Engineer: What surface does this antibody cover on its target, the sulfurtransferase complex subunit TusB from Ferrimonas?

Target: MSSLASLPTLHTLSQICANPDALMQQLRYRNNGDPVLLLQDAVLMAQQPRFSDSLNQLQLYILNDDLVARGVTIAPNVNATIIDYSQFVQLTLNTQQQVAW

Starting design: VH: QVQLVESGPGLVQPSQSLSITCTVSGFSITNYDFHWVRQSPGKGLEWLGVIDDYGKTDYNAAFISRLSITKDNSKSQVFFKMNSLQPNDTAVYYCDRADRVFEYFDYWGQGTLVTVSA VL: DVLMTQSPLSLPVSLGDQASISCRSSQTLLDERGQNELEWYLQKPGQSPKLLIYKASIRAYGVPDRFSGSGSGTDFTLKISRVEAEDLGVYYCFQLLHSPPTFGGGTKLEIK

Backbone model:
């Protein structure tokens, strides 16, 4: 049900942030409801308990291929949607722009 | 862990109001839409309405005159109120989290049974 | 309202059988971007519904690959290649393109 006027912006992260405050600072321009996708080395944050509370403030997606490539198991209390490449395509189709950080 | 728990009155007398609280844990509700769905033997699953991440609501036209959905972000709670209940409003009421991008219900509460005495 | 018609209403199977469930909508579910706004949910006894398939054919994370969805426009099918005991329950299709969103009446998958 996409009854809202405009599509959100997709924010991607491909590198680990130094700490949870740095993560939130990097995402400071996201609007409410903007999806955040972890790619490449950024997926490593999802296994570290110190990031869990900050990650759970986000509408979070994680590319499964990058988890598998790095042997990452997501921490049990992290709320994230694990996606494959076809779902990544769907994510881009349902956002008006994509911004890499 | 993501959890949605509905808390409601169980039994309601005809013409009374129903209030249900959906208490959410494990994520920030400010990033998601919340839908209300009910399930009854006579009508199956029925969509009732939604509150989006900005607090804007949309209601099924069949219920719009008696339905109100609100939320309190600081308490992680979504509120459902329906007026003028009748026996055919007997149902299990669910709160559902919707993924805003993919628009599916990825988490459902356990549901709360509301019985309206005949 | 968009009418969602499922068939059959009840589908008795033996474990290991293939199962096929139909959902037809009274209006097209193909949106302006070429996506079908059709979802499948499974409700196991005593549980809330759980998402299986969205956009007609995309499996939700963690859903076994024995489940597949197909179809476009008004005619959709859910297939289970080898039914397991954990697959038993009631399957619902759901459309969210047209307001109000509407569910099908359900198909009960049960043992012969």
């Amino acid at each position: 049900m996409s009854s809202l006027a405009s599509l959100p912006t997709l924010h991607t992260l491909s590198q680990i942030c130094a700490n949870p405050d740095a993560l939130m600072q990097q995402l400071r321009y996201r609007n409410n409801g903007d999806p955040v996708l972890l790619l490449q080395d950024a997926v490593l944050m999802a296994q570290q308990p110190r990031f869990s509370d900050s990650l759970n403030q986000l509408q979070l997606y994680i590319l499964n291929d990058d988890l598998v490539a790095r042997g990452v198991t997501i921490a049990p209390n992290v709320n994230a949607t694990i996606i494959d490449y076809s779902q990544f395509v769907q994510l881009t189709l349902n956002t008006q722009q994509q911004v890499a950080w | 862990q993501v959890q949605l728990v509905e808390s409601g009155p169980g039994l309601v007398q005809p013409s009374q109001s129903l209030s249900i609280t959906c208490t959410v844990s494990g994520f920030s509700i400010t990033n998601y839409d919340f839908h209300w769905v009910r399930q009854s033997p006579g009508k199956g699953l029925e969509w009732l309405g939604v509150i989006d991440d900005y607090g804007k609501t949309d209601y099924n036209a069949a219920f719009i005159s008696r339905l109100s959905i609100t939320k309190d972000n600081s308490k992680s709670q979504v509120f459902f109120k329906m007026n003028s209940l009748q026996p055919n409003d007997t149902a299990v009421y669910y709160c559902d989290r919707a993924d805003r991008v993919f628009e599916y219900f990825d988490y459902w509460g356990q549901g709360t049974l509301v019985t309206v005495s005949a | 309202d968009v009418l969602m018609t499922q068939s059959p209403l009840s589908l008795p199977v033996s474990l290991g059988d293939q199962a096929s469930i139909s959902c037809r909508s009274s209006q097209t579910l193909l949106d302006e971007r070429g996506q079908n706004e059709l979802e499948w949910y499974l409700q196991k006894p005593g549980q809330s519904p759980k998402l299986l398939i969205y956009k007609a054919s995309i499996r939700a994370y963690g859903v076994p690959d024995r489940f597949s969805g197909s179809g476009s426009g008004t005619d959709f099918t859910l297939k289970i290649s080898r039914v397991e005991a954990e697959d038993l329950g009631v399957y619902y299709c759901f459309q969210l393109l047209h307001s109000p969103p509407t569910f099908g009446g359900g198909t009960k998958l049960e043992i012969k």

Analyst: It covers a patch of helix, strand and loop. The target's Tyr61 and the helix from Gln87 to Asn94 meet the heavy-chain CDR-H3 loop, and the light chain also touches that helix. The target's Asn32, Gln57 and Asn79 meet other heavy-chain residues. Numbering is sequential along each chain. All structures and binding effects here are computed, not measured.

Engineer: Is it a neutral change to put valine in place of heavy-chain Ser28 and lysine in place of heavy-chain Asp52?

Analyst: Yes, it is predicted to be neutral. Position 28 loses its backbone hydrogen bond to the target's Asn56, position 52 loses a faint contact with Leu4, and heavy-chain Tyr54 no longer bonds to the target's Asn32. These contacts seem dispensable, but the starting design stays.

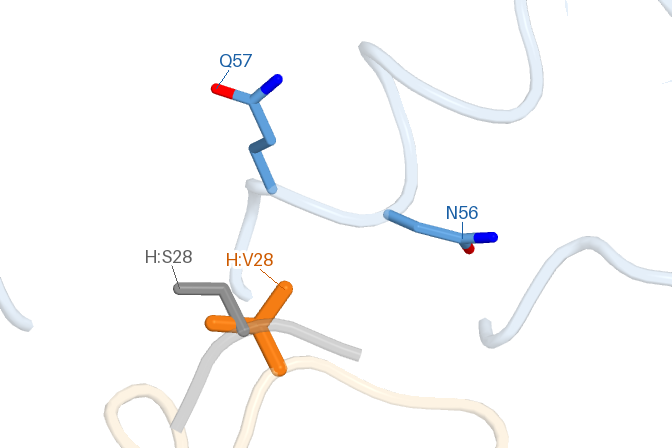
Valine in place of heavy-chain Ser28 near the target's Asn56 and Gln57, with the old side chain gray, the new orange and the target blue. Here and below, any dashes link polar atoms that lie close in one sampled model; the text follows the consensus of the predictions, so the two can differ.

Engineer: Is the antibody a worse binder with valine in place of heavy-chain Phe102?

Analyst: Yes, it is predicted to bind worse. This CDR-H3 ring lies against the target's Tyr61, Gln87, Gln90 and Leu91. Valine is probably too small to span them, though the variant cannot be placed on the target with confidence.

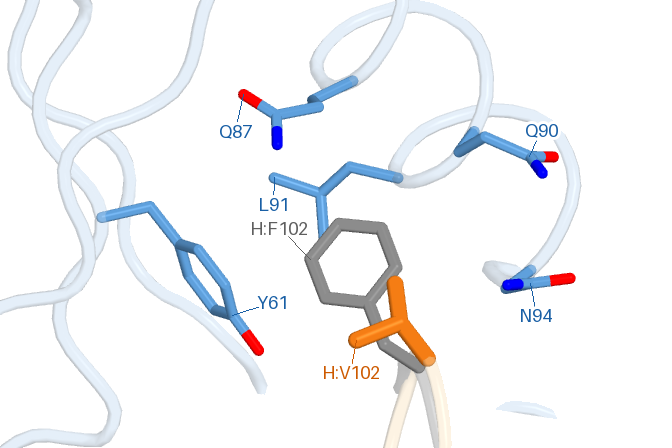
Valine in place of heavy-chain Phe102, with the target's Tyr61, Gln87, Gln90 and Leu91.

Engineer: Can you tell me whether threonine in place of heavy-chain Arg100 improves or worsens binding?

Analyst: It improves predicted binding. Arginine rests against the target's Leu4 and Gly33, whereas threonine hydrogen-bonds to Gln59. A short polar side chain may fit better than a long charged one with no bonding partner. This becomes the best design so far.

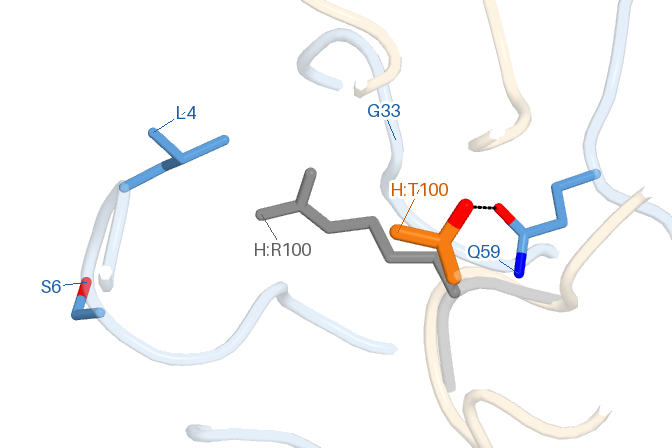
Threonine in place of heavy-chain Arg100, with the target's Leu4, Gly33 and Gln59.

Engineer: Is binding impaired by phenylalanine in place of light-chain Ile58 with leucine in place of light-chain Ala60?

Analyst: Not at all; it is predicted to be enhanced. In CDR-L2, the ring extends isoleucine's contact with the target's Gln90 to Ser86, while leucine makes no lasting contact. Heavy-chain Asn31 and Asp99 gain hydrogen bonds to the target's Arg30 and Gln59, respectively. Broader packing may help, but neither mutation is tested alone. Both carry forward.

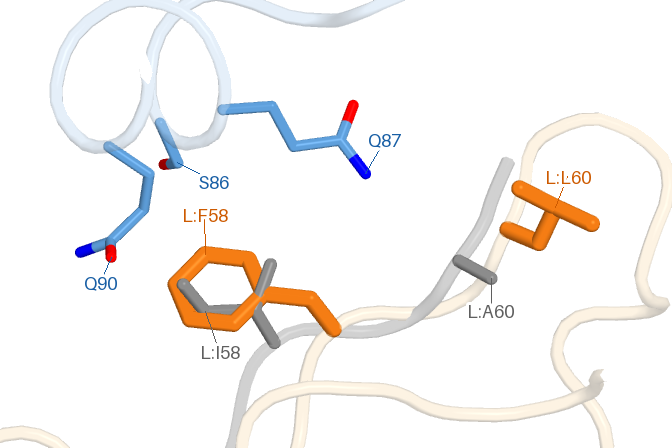
Phenylalanine and leucine in place of light-chain Ile58 and Ala60, with the target's Ser86, Gln87 and Gln90.

Engineer: Estimate whether isoleucine in place of heavy-chain Thr30 improves, impairs or maintains binding.

Analyst: It likely maintains predicted binding. Threonine, in CDR-H1, only grazes the target's Asn32 and Gly33. Isoleucine settles against Asn32 without evident benefit, so it is not kept.

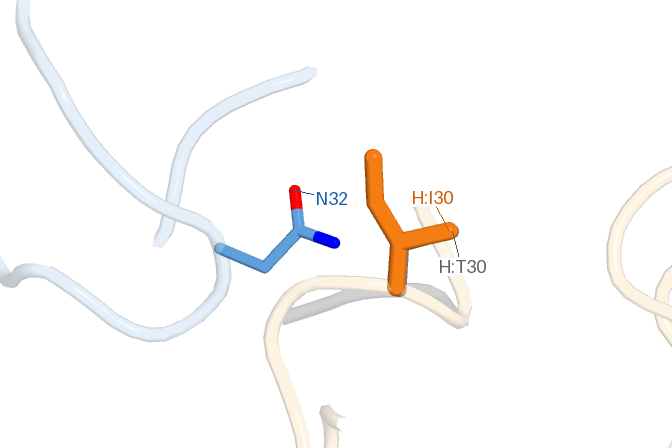
Isoleucine in place of heavy-chain Thr30, beside the target's Asn32.

Engineer: Is leucine in place of heavy-chain Phe105 a neutral change?

Analyst: Yes, in the prediction. Neither side chain keeps contact with the target from this CDR-H3 position, which probably explains the tolerance. Phenylalanine stays.

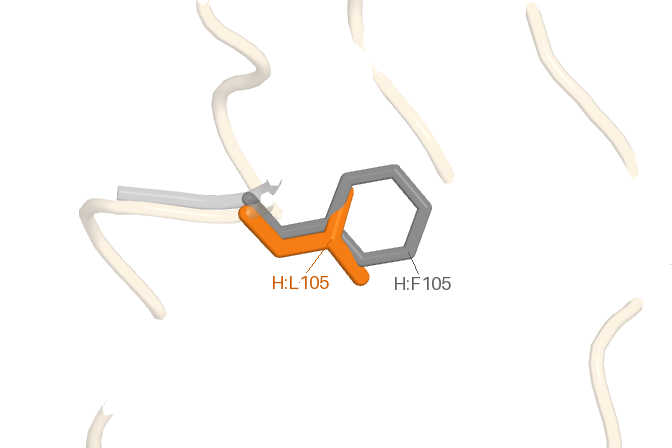
Leucine in place of heavy-chain Phe105, with no target residue close enough to show.

Engineer: With arginine in place of light-chain Lys55 and isoleucine in place of light-chain Phe58, is it a worse binder than the best design so far?

Analyst: Yes, it is expected to bind worse. Arginine turns a glancing contact into a hydrogen bond with the target's Gln90, but isoleucine loses the ring's packing on Ser86 and Gln90. The backbone bond from light-chain Arg59 to the target's Gln87 also goes. Those losses may outweigh the new bond.

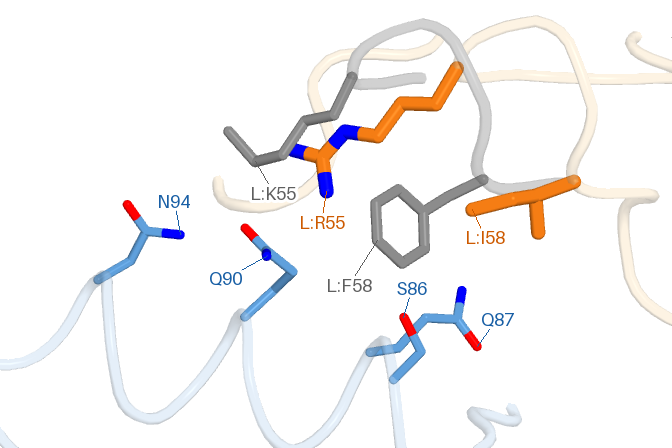
Arginine and isoleucine in place of light-chain Lys55 and Phe58, with the target's Ser86, Gln87, Gln90 and Asn94.

Engineer: Does histidine in place of heavy-chain Tyr54, with tyrosine in place of heavy-chain Phe102, improve or worsen binding?

Analyst: It worsens predicted binding greatly. Histidine, in CDR-H2, still touches the target's Asn32 but loses the hydrogen bond to its backbone. Tyr102 keeps the ring's packing and bonds to the backbone of the target's Gln87, while light-chain Arg59 loses its bond to that residue. This variant cannot apportion the blame.

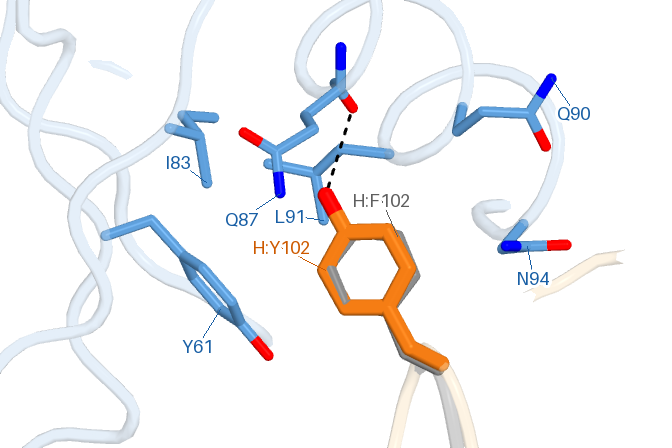
Tyrosine in place of heavy-chain Phe102, with the target's Tyr61, Gln87, Gln90 and Leu91.

Engineer: Is binding impaired by tyrosine in place of heavy-chain Phe102 alone?

Analyst: Yes, it is predicted to be impaired. Tyrosine again bonds to the target's Gln87 backbone and packs against Tyr61 and Leu91, but loses Gln90. The hydroxyl may be awkward to bury here. The drop is smaller than before, suggesting that histidine adds a cost in that pair.

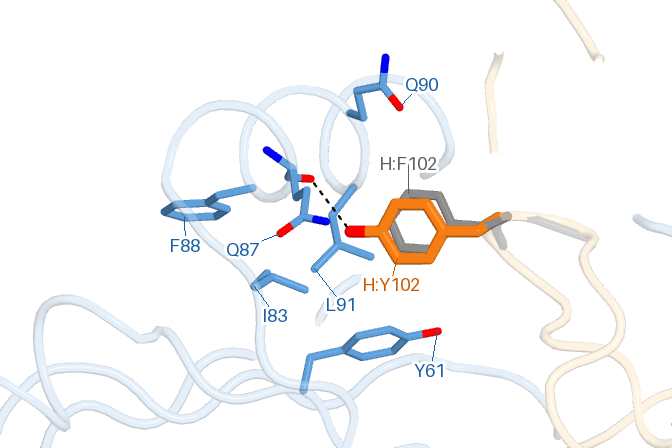
Tyrosine alone in place of heavy-chain Phe102, with the target's Tyr61, Gln87, Gln90 and Leu91.

Engineer: Estimate the effect of asparagine in place of light-chain Tyr54.

Analyst: It likely impairs predicted binding. This framework tyrosine hydrogen-bonds to the target's Gln87, and asparagine seems too short to reach. Light-chain Arg59 loses its bond there too, and heavy-chain Asn31 lets go of the target's Arg30.

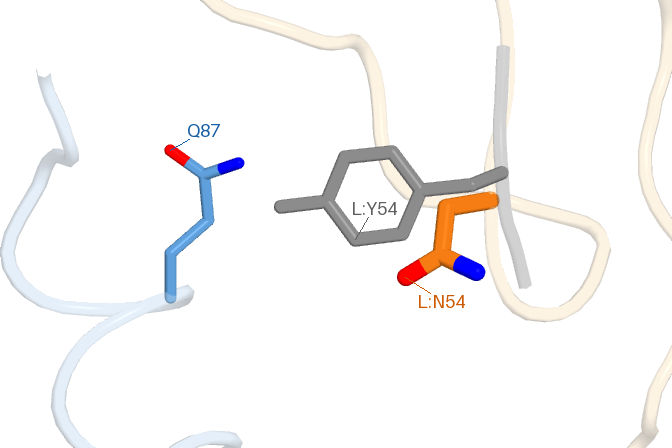
Asparagine in place of light-chain Tyr54, with the target's Gln87.

Engineer: Is leucine in place of heavy-chain Glu103 neutral for binding?

Analyst: No, it is predicted to be detrimental. This CDR-H3 glutamate hydrogen-bonds to the backbone of the target's Met1, which leucine's side chain cannot do. Other heavy-chain contacts rearrange, and the gains apparently fail to cover the losses.

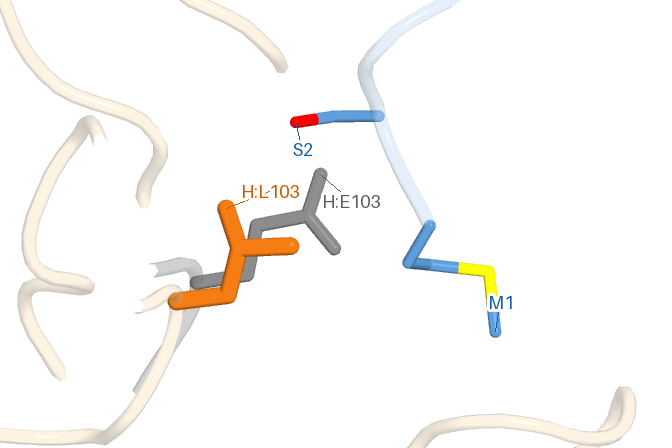
Leucine in place of heavy-chain Glu103, with the target's Met1 and Ser2.

Engineer: Is it a worse binder with alanine in place of light-chain Phe58 and phenylalanine in place of light-chain Leu96?

Analyst: Yes, it is modelled as binding worse. Alanine gives up the target's Ser86 and Gln90, and position 96, in CDR-L3, loses its contact with Met1. Either could matter, although both variants that remove the ring at 58 fare worse.

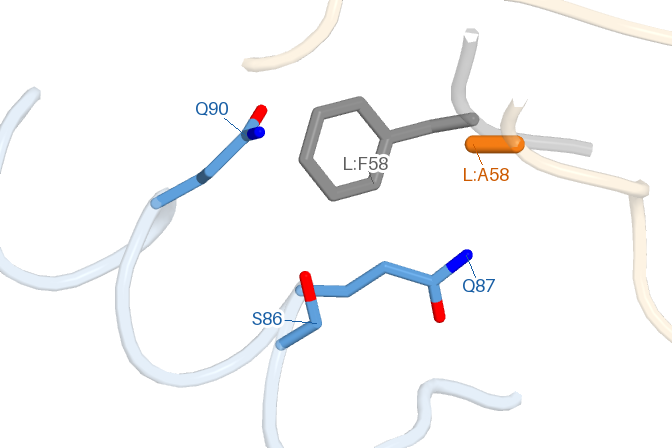
Alanine in place of light-chain Phe58, with the target's Ser86, Gln87 and Gln90.

Engineer: Can you tell me whether leucine in place of heavy-chain Asp53 helps or hurts?

Analyst: It improves predicted binding. Aspartate, in CDR-H2, bonds to the backbone of the target's Gly33. Leucine instead packs against Asn32, which heavy-chain Tyr54 vacates, and heavy-chain Asn31 takes over bonding to Gly33. The design may benefit from shedding a charge while keeping that backbone satisfied. This is now the best design so far.

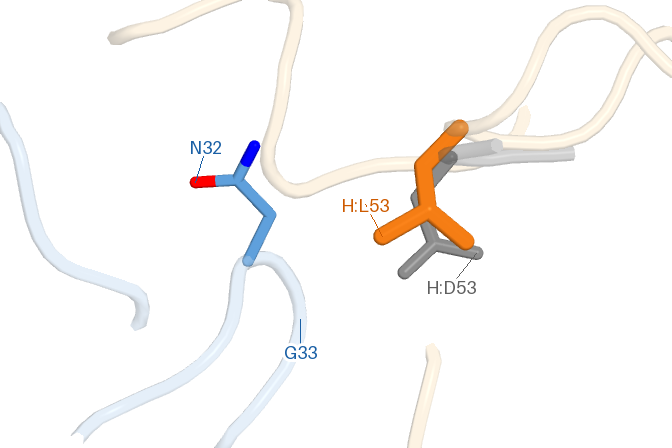
Leucine in place of heavy-chain Asp53, with the target's Asn32 and Gly33.

Engineer: Is binding impaired by glycine in place of heavy-chain Asp99 and proline in place of heavy-chain Thr100?

Analyst: Yes, the prediction has it impaired. Glycine loses the hydrogen bond to the target's Tyr61. Proline touches Gly33 and Gln59 but lacks threonine's bonds to them. Both mutations could also alter the shape of CDR-H3.

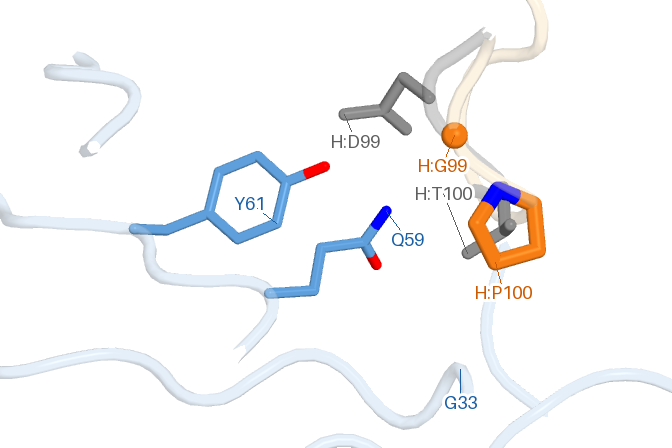
Glycine and proline in place of heavy-chain Asp99 and Thr100, with the target's Gly33, Gln59 and Tyr61.

Engineer: Estimate the effect of tyrosine in place of light-chain Phe58 with aspartate in place of light-chain Tyr61.

Analyst: The pair likely impairs predicted binding. Tyr58 keeps the ring's contacts, adds the target's Gln87 and bonds to Gln90. Aspartate still touches the target's Ile82, but sets a charge against a nonpolar side chain. Farther off, heavy-chain Tyr32 and Arg97 lose their bonds to the target's Asn79. The cause remains uncertain.

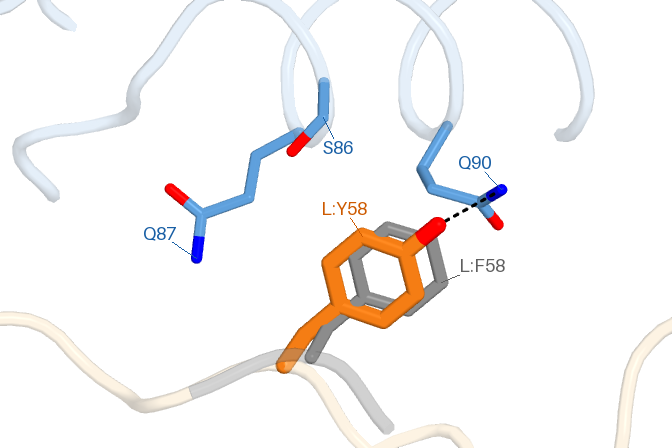
Tyrosine in place of light-chain Phe58, with the target's Ser86, Gln87 and Gln90.

Engineer: Is arginine in place of light-chain Tyr61 a neutral change?

Analyst: No, it is predicted to be highly detrimental. This CDR-L2 position keeps touching the target's Ile82 and gains a hydrogen bond to Asn64, while heavy-chain Thr100 loses its bond to the target's Gly33. Ile82 may prefer an uncharged ring, though the contacts hardly explain so large a drop.

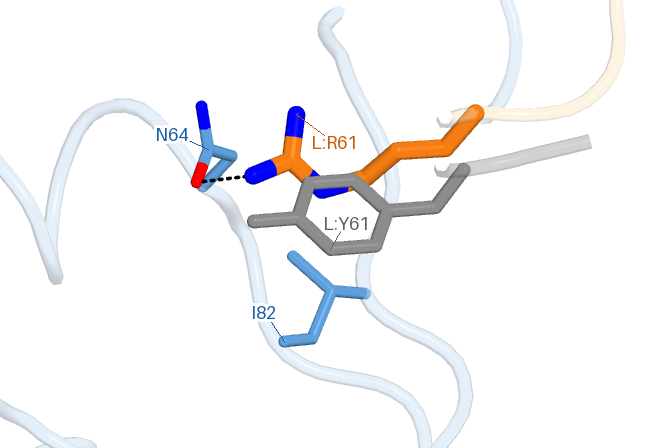
Arginine in place of light-chain Tyr61, with the target's Asn64 and Ile82.

Engineer: Which design is best overall?

Analyst: The one with heavy-chain Leu53 and Thr100 and light-chain Phe58 and Leu60. It is predicted to bind far better than the starting design, with a confidently modelled interface.

Final design: VH: QVQLVESGPGLVQPSQSLSITCTVSGFSITNYDFHWVRQSPGKGLEWLGVIDLYGKTDYNAAFISRLSITKDNSKSQVFFKMNSLQPNDTAVYYCDRADTVFEYFDYWGQGTLVTVSA VL: DVLMTQSPLSLPVSLGDQASISCRSSQTLLDERGQNELEWYLQKPGQSPKLLIYKASFRLYGVPDRFSGSGSGTDFTLKISRVEAEDLGVYYCFQLLHSPPTFGGGTKLEIK

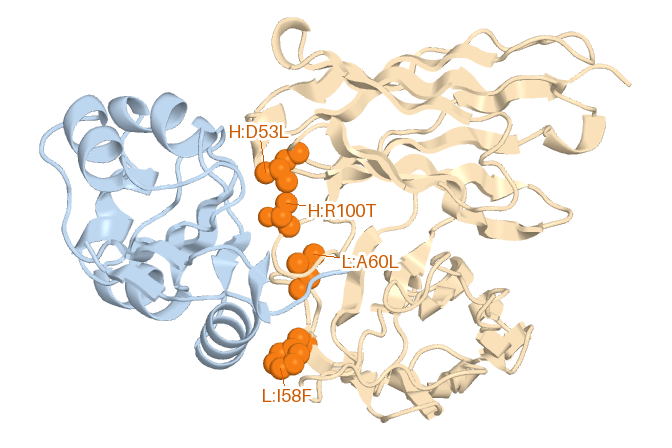
The final complex, target pale blue and antibody pale orange, with the changed side chains as orange spheres.

Engineer: What does this target want from a binder?

Analyst: The predictions favor phenylalanine at heavy-chain 102, against the target's Tyr61, Gln90 and Leu91, and leucine at heavy-chain 53, against Asn32. They favor short polar side chains at heavy-chain 99 and 100, bonding to the target's Tyr61, Gln59 and Gly33, and glutamate over leucine at heavy-chain 103. On the light chain, they favor Tyr54 reaching the target's Gln87, Tyr61 against Ile82 and, on evidence from paired mutations, Phe58 across Ser86 and Gln90.

They argue against shrinking these rings, adding a hydroxyl at heavy-chain 102 or placing a charge at light-chain 61. A new hydrogen bond alone is no reason to expect better binding, since several variants gain one and still fare worse.